# Substitutions in a nanobody directed at a BsuPI domain protein

The target was the intracellular proteinase inhibitor BsuPI domain-containing protein.

Target sequence: MLDATLAATATDDGIALSLRIENPGPEPVTLDFRTGQRAEFTAYPAAEEGEGSDADRTDPVWRDGAGRMFTQALGSETVASGESVGYEGKWRDPPPGTYRIVGEVTATDRDVRAETVVDLG

Starting nanobody (VHH), numbered sequentially along the chain: DVQLVESGGGLVQPGGSLRLSCAASGFTFYFAHMGWFRQAPGKEREFIGAIFGADGKTYYADSEQGRFTISRDNSKNTLYLQMNSLRPEDTAVYYCAKWINGSASMRRVEGYDYWGQGTLVTVSS

Predicted starting complex, target first:
Amino acid sequence: MLDATLAATATDDGIALSLRIENPGPEPVTLDFRTGQRAEFTAYPAAEEGEGSDADRTDPVWRDGAGRMFTQALGSETVASGESVGYEGKWRDPPPGTYRIVGEVTATDRDVRAETVVDLG
Amino acid sequence: DVQLVESGGGLVQPGGSLRLSCAASGFTFYFAHMGWFRQAPGKEREFIGAIFGADGKTYYADSEQGRFTISRDNSKNTLYLQMNSLRPEDTAVYYCAKWINGSASMRRVEGYDYWGQGTLVTVSS
């Protein structure tokens, strides 16, 4: 089982993102990928606490991989016991507002993700 | 442009201590994952330890035996290596390095794409 941590911070020209995936278990974990993309970051408008539905999260306002091309080469990455891998992302020139950002690995058989909320005000 | 500049090396007696610094520029330092390596004459570059940006989690080579501590000061974009109880076999050029985004090779030189020029530490009586 892998642990995910997502951090986001405002920068001069956007939001910088850092996703850390850690293997706290005793055995190596292999992540299998269908393309050259290893991580994805997606931003949603933040909803009021308890008022939003899952449908509100199906319409993102930004996705890091949108419009990008990736190789179609299969790949894998093995995270040894007690080790980690980090992925960086950047959302340039976001409008002011409050956003919920989801960071996830794009591995085919793993649901490893984290969220954070960032306020650009 | 990414730049890493080590400092703080010098001559020190066995049993002494040194604190190395690595000044970083050209990237978002506080989310970057960083490592320290060393290279003794005639040897390969050897992993010392690494530190993650977001939560400051540290990892050390097993051979360290608790003598070295990695830390960072995000307000100064600076990475540190505190070395205690130094021995003559610690004599080496010490390098800081920036981890390649997405690499799982934290303990190997191939996991790092930017390196400083190094600072020499000599431990001699």

All structures were predicted and all binding outcomes inferred from them; nothing was measured.

## F52Q

The first mutant replaced F52, in the binder's CDR2, with glutamine. The starting design could not be placed reliably on the target, so F52 had no assignable partners. The predicted binding call for F52Q was a loss. The mutant was equally hard to place, leaving no contacts to explain the result, and F52 was kept.

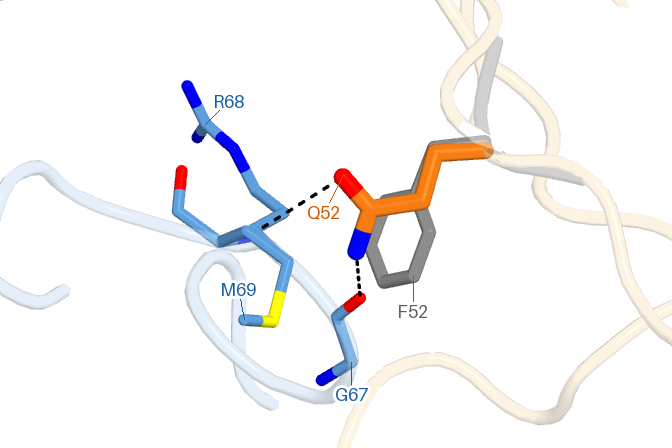
F52Q near target G67, R68 and M69, with the old binder laid onto the new pose (old side chain gray, new orange, target residues blue). Throughout, dashed lines are the polar contacts of just the one model drawn; the text follows the consensus of the predictions, so the two can differ.

## S103G

Binder S103, a CDR3 residue whose contacts were likewise unknown, became glycine. The S103G mutant was predicted to lose affinity relative to the start. No dependable binding mode emerged. Glycine may have made the loop too flexible, and serine stayed.

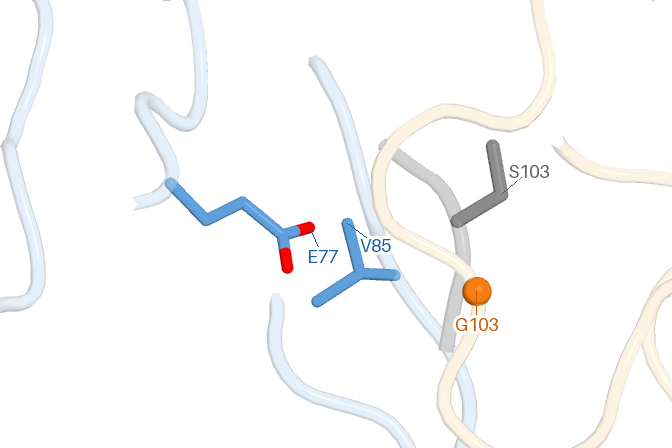
S103G beside target E77 and V85.

## G102E

Glutamate introduced a charged side chain at the neighboring binder residue G102, also without defined partners. In a word, the computed outcome was worse. The complex remained too uncertain to show why, and the starting design stood.

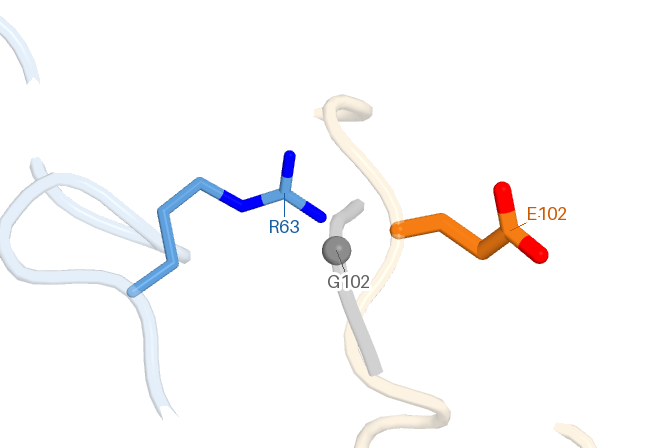
G102E near target R63, with the old binder laid onto the new pose.

## H33N

In the binder's CDR1, H33, which had no established contacts, was exchanged for the smaller asparagine. Engineered into the starting design, H33N greatly tightened predicted binding. The nanobody now took up a definite position on the target's strands, with the backbone of N33 hydrogen-bonded to target E88. Since that bond did not require an asparagine side chain, the benefit may have come from removing the histidine ring and letting the loops settle. This mutant became the best design so far.

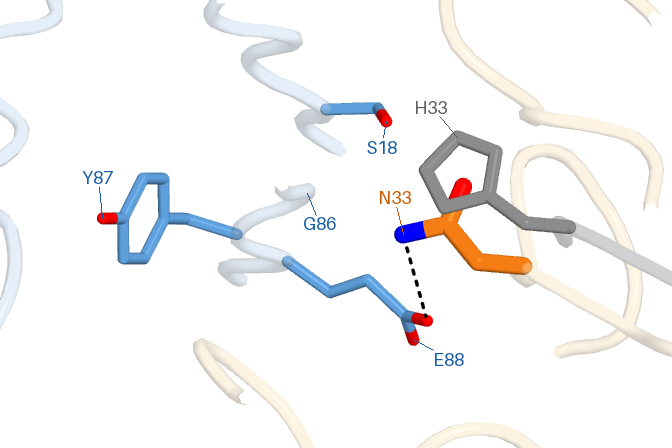
H33N with target S18, G86, Y87 and E88.

## N101M

Methionine replaced binder N101 in CDR3, which had rested against target Y87 and E88 and hydrogen-bonded to the E88 backbone. The mutant's affinity was estimated to be far lower than that of the best design so far. It no longer docked convincingly, plausibly because a long, nonpolar side chain could not reproduce that hydrogen bond. N101 was retained.

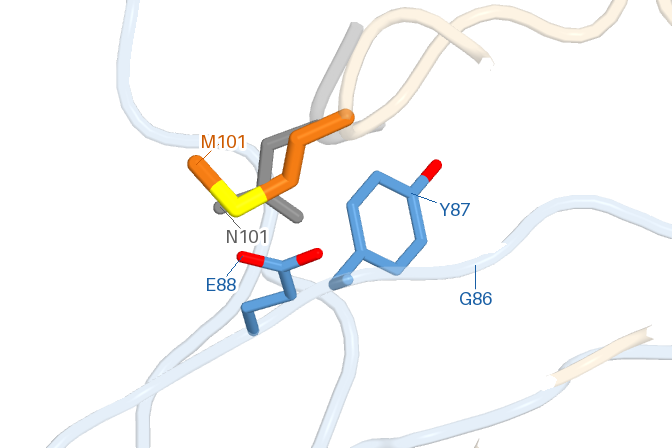
N101M with target G86, Y87 and E88.

## F31Y

Binder F31, in CDR1, lay across target A7, A8, T9, A16, L17 and S18. Tyrosine added a hydroxyl to its ring. The substitution compromised predicted affinity and was dropped. Y31 formed a hydrogen bond to T9 and kept all the packing except that with L17. The new bond may not have repaid the cost of stripping water from the hydroxyl.

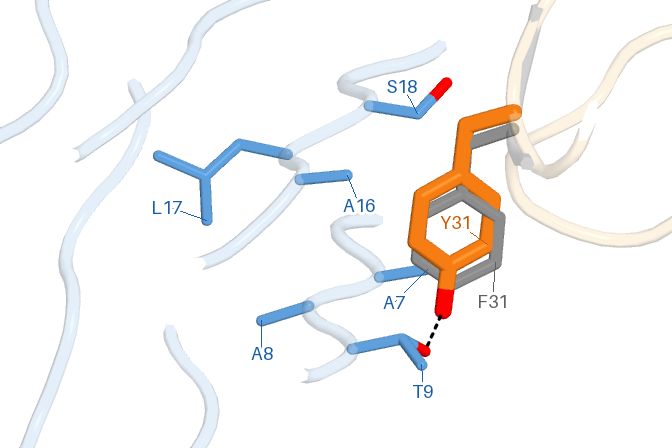
F31Y against target A7 to T9 and A16 to S18.

## F31L/A32H/R107H

This mutant combined leucine at binder position 31 with histidines at 32 and 107. F31 had covered the patch around target A16, A32 had grazed target E88, and R107 in CDR3 had formed a salt bridge with target E83. The computed binding call was a large loss, and no credible complex remained. Histidine, mostly uncharged at neutral pH, would probably not sustain the salt bridge, but the three effects could not be separated. None of the substitutions was kept.

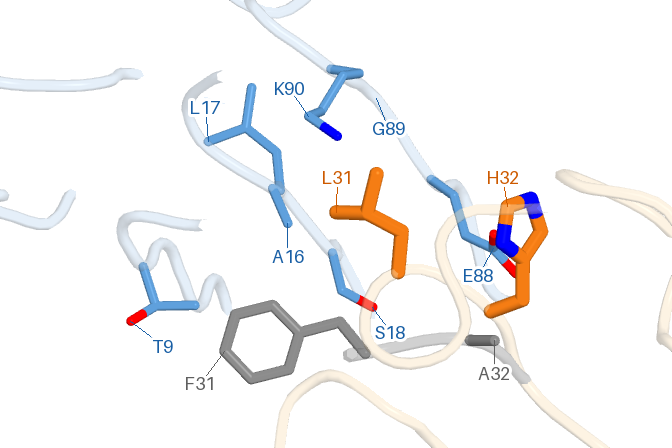
F31L and A32H laid onto the earlier design's pose, near target T9, A16 to S18 and E88 to K90.

## F31I

Isoleucine, smaller and branched, next replaced the binder's F31 ring, which spanned target A7 to T9 and A16 to S18. The F31I mutant was predicted to keep about the same affinity. I31 touched target A16, S18 and E88, and its backbone hydrogen-bonded to S18. Elsewhere, the hydrogen bonds from binder T28 to target K90 and from binder N33 to target E88 disappeared. An aromatic ring thus seemed dispensable, but without a clear gain F31 stayed.

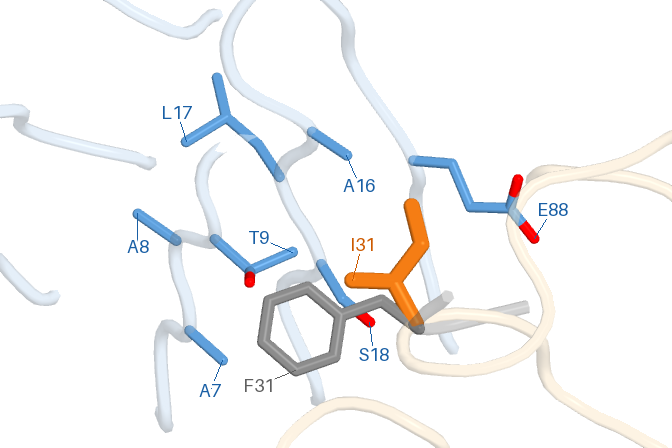
F31I with target A7 to T9, A16 to S18 and E88.

## G102A

Binder G102 shared a backbone-to-backbone hydrogen bond with target G86, and alanine added a methyl group to it. Put briefly, the modelled outcome was much worse. The binder lost its defined placement. Such a close approach of two backbones may leave no room for a side chain, or may require a conformation that favors glycine. G102 was kept.

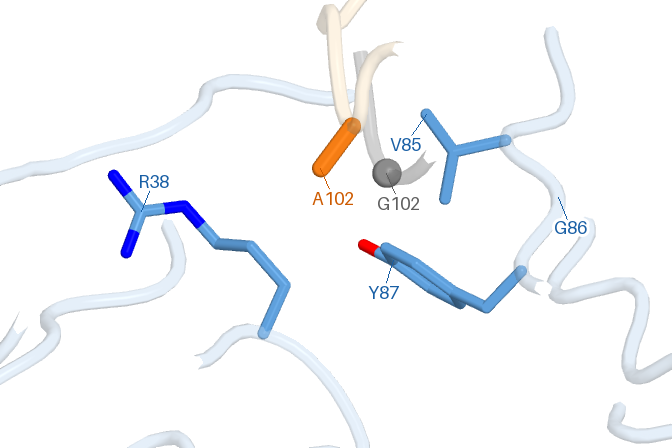
G102A with target R38, V85, G86 and Y87.

## F31I/G53A/N101D

Three binder loops changed together. F31, on the patch around target A16, became isoleucine; G53 in CDR2, just reaching target S18, became alanine; and N101, against target Y87 and E88, became aspartate. Built into the best design so far, the combination tightened predicted binding, and all three substitutions were carried forward.

I31 packed against target A16, L17, S18 and E88, while A53 still only brushed S18. D101 lost the Y87 contact but kept the hydrogen bond to the E88 backbone, despite bringing like charges close together. Binder N33 lost its bond to E88. F31I alone had been neutral, suggesting that the gain involved one or both of the other substitutions, although the contacts did not explain it.

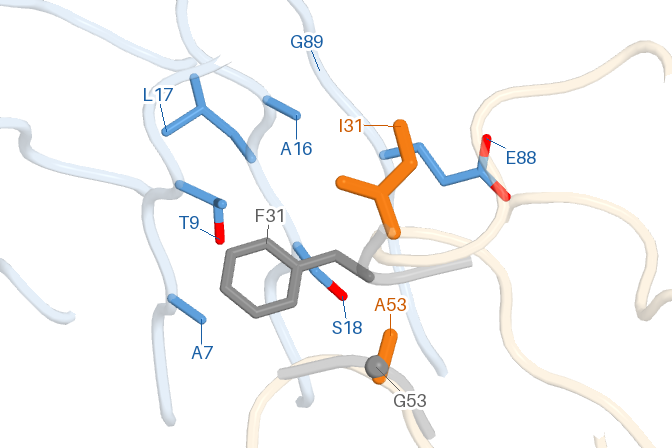
F31I and G53A with target A7, T9, A16 to S18, E88 and G89.

## I31R/A53L/A104K

Larger side chains replaced binder I31, which lay on target A16 to S18 and E88; A53, at the edge of target S18; and A104 in CDR3, which touched target E77 and hydrogen-bonded to it through its own backbone. Affinity was estimated to be far below that of the best design so far. The mutant could not be positioned with confidence and was discarded. Crowding or poorly accommodated positive charge could have been responsible, but no single substitution could be blamed.

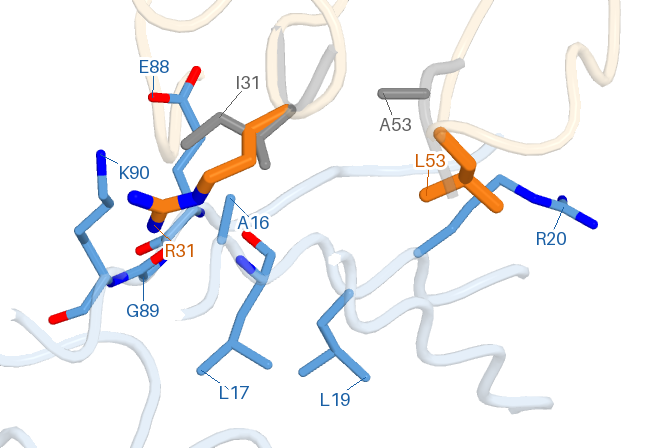
I31R and A53L laid onto the earlier design's pose, near target A16, L17, L19, R20 and E88 to K90.

## F52L

Leucine replaced binder F52, whose ring now sat against target R20, S84, V85 and G86. The substitution severely compromised predicted affinity and left no trustworthy pose, so F52 remained. Hydrophobicity alone was apparently insufficient. A flat ring probably suited the shallow surface over G86 and alongside R20, a reading consistent with the earlier loss for glutamine.

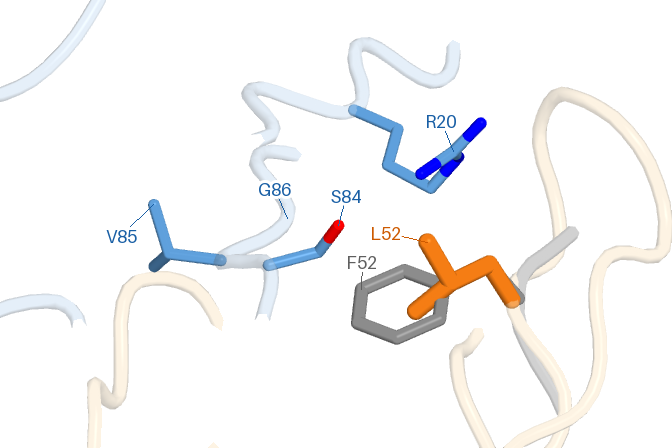
F52L laid onto the earlier design's pose, with target R20, S84, V85 and G86.

## A104F

Binder A104, with its packing and backbone hydrogen bond to target E77, was enlarged to phenylalanine. The predicted binding call was a loss. F104 reached target E77, T78, V79 and V85, but the hydrogen bond was gone. Binder Y59 also traded its contact with target E83 for a hydrogen bond to target E22. The ring may have shifted the binder at a cost that broader packing could not offset, and alanine was retained.

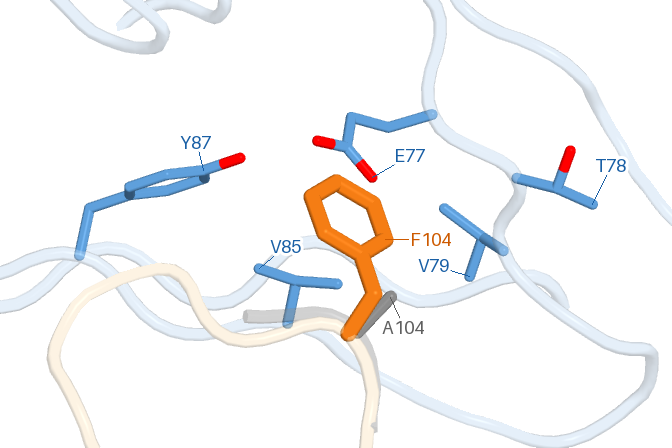
A104F among target E77, T78, V79, V85 and Y87.

## W99L

Binder W99, in CDR3, made only glancing contact with target S84 and V85 before its replacement by leucine. The W99L mutant was predicted to gain affinity and became the best design so far. L99 itself scarcely reached target E88. However, binder K57 gained a salt bridge with target E22 and binder A104 gained packing with target V79, while binder D55 stopped packing against target R20. The benefit was probably indirect, with the smaller side chain letting the surrounding loops seat better.

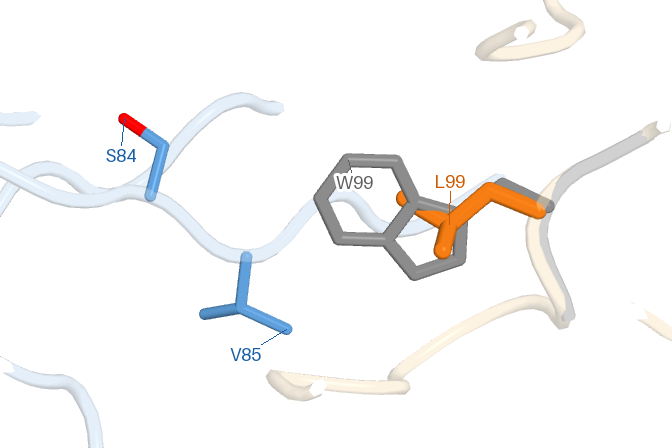
W99L beside target S84 and V85.

## G102S

Serine placed a small polar side chain on binder G102, whose backbone was still paired with that of target G86. In short, the computed result was much worse. No reliable complex was obtained, and glycine stayed. Glutamate, alanine and serine had all fared worse here, suggesting that the difficulty lay in having a side chain at all.

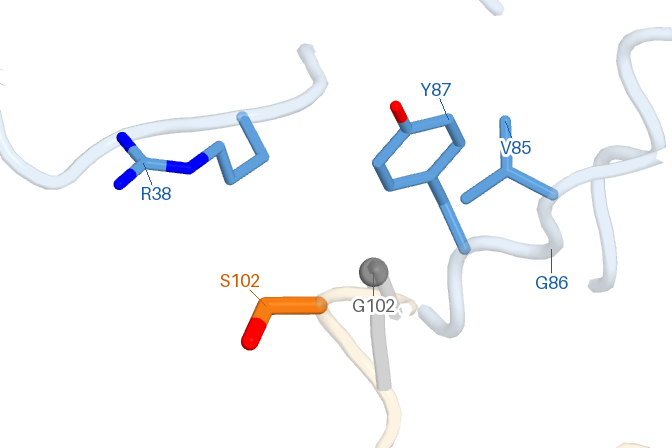
G102S laid onto the earlier design's pose, with target R38, V85, G86 and Y87.

## The resulting design: F31I/H33N/G53A/W99L/N101D

The best design overall was: DVQLVESGGGLVQPGGSLRLSCAASGFTFYIANMGWFRQAPGKEREFIGAIFAADGKTYYADSEQGRFTISRDNSKNTLYLQMNSLRPEDTAVYYCAKLIDGSASMRRVEGYDYWGQGTLVTVSS

It had a confidently modelled interface and was predicted to bind far better than the start.

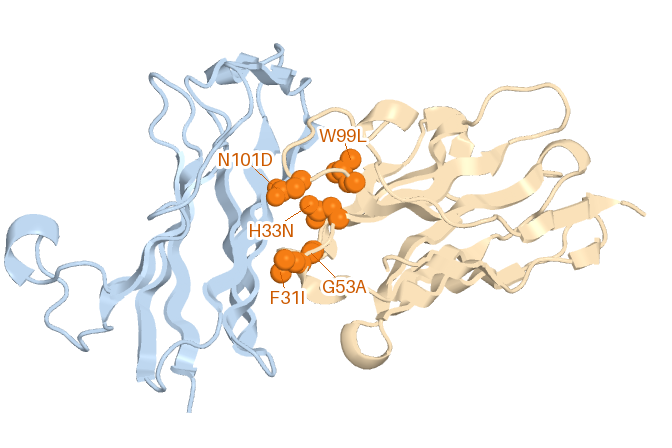
The whole final complex, with the target pale blue, the binder pale orange and side chains that differ from the start as orange spheres.

The predictions favored a binder that lay close against the target's strands. In CDR3, this meant glycine at 102 to pair with target G86, asparagine or aspartate at 101 to bond to the backbone of target E88, and a small alanine at 104 against target E77 and V79. Packing was best served by phenylalanine at binder position 52, over target R20 and S84 to G86, and isoleucine or phenylalanine at 31, around target A16 and S18. Asparagine was strongly preferred to histidine at binder position 33, and leucine did better than tryptophan at 99, both probably for indirect reasons.

Polar contacts surrounded this core, although none of the following binder residues was varied alone. D55, K57, K98 and R107 formed salt bridges with target R20, E22, E88 and E83, respectively. Hydrogen bonds joined binder T28 to target K90, binder Y59 to target R20 and S84, and the backbone of binder A54 to target S18.

The predictions disfavored any side chain tried at binder position 102, methionine at 101, loss of the ring at 52, tyrosine at 31 and bulk at 104. On this surface, they generally rewarded preserving the close backbone fit of CDR3 over reaching for more contact with larger side chains.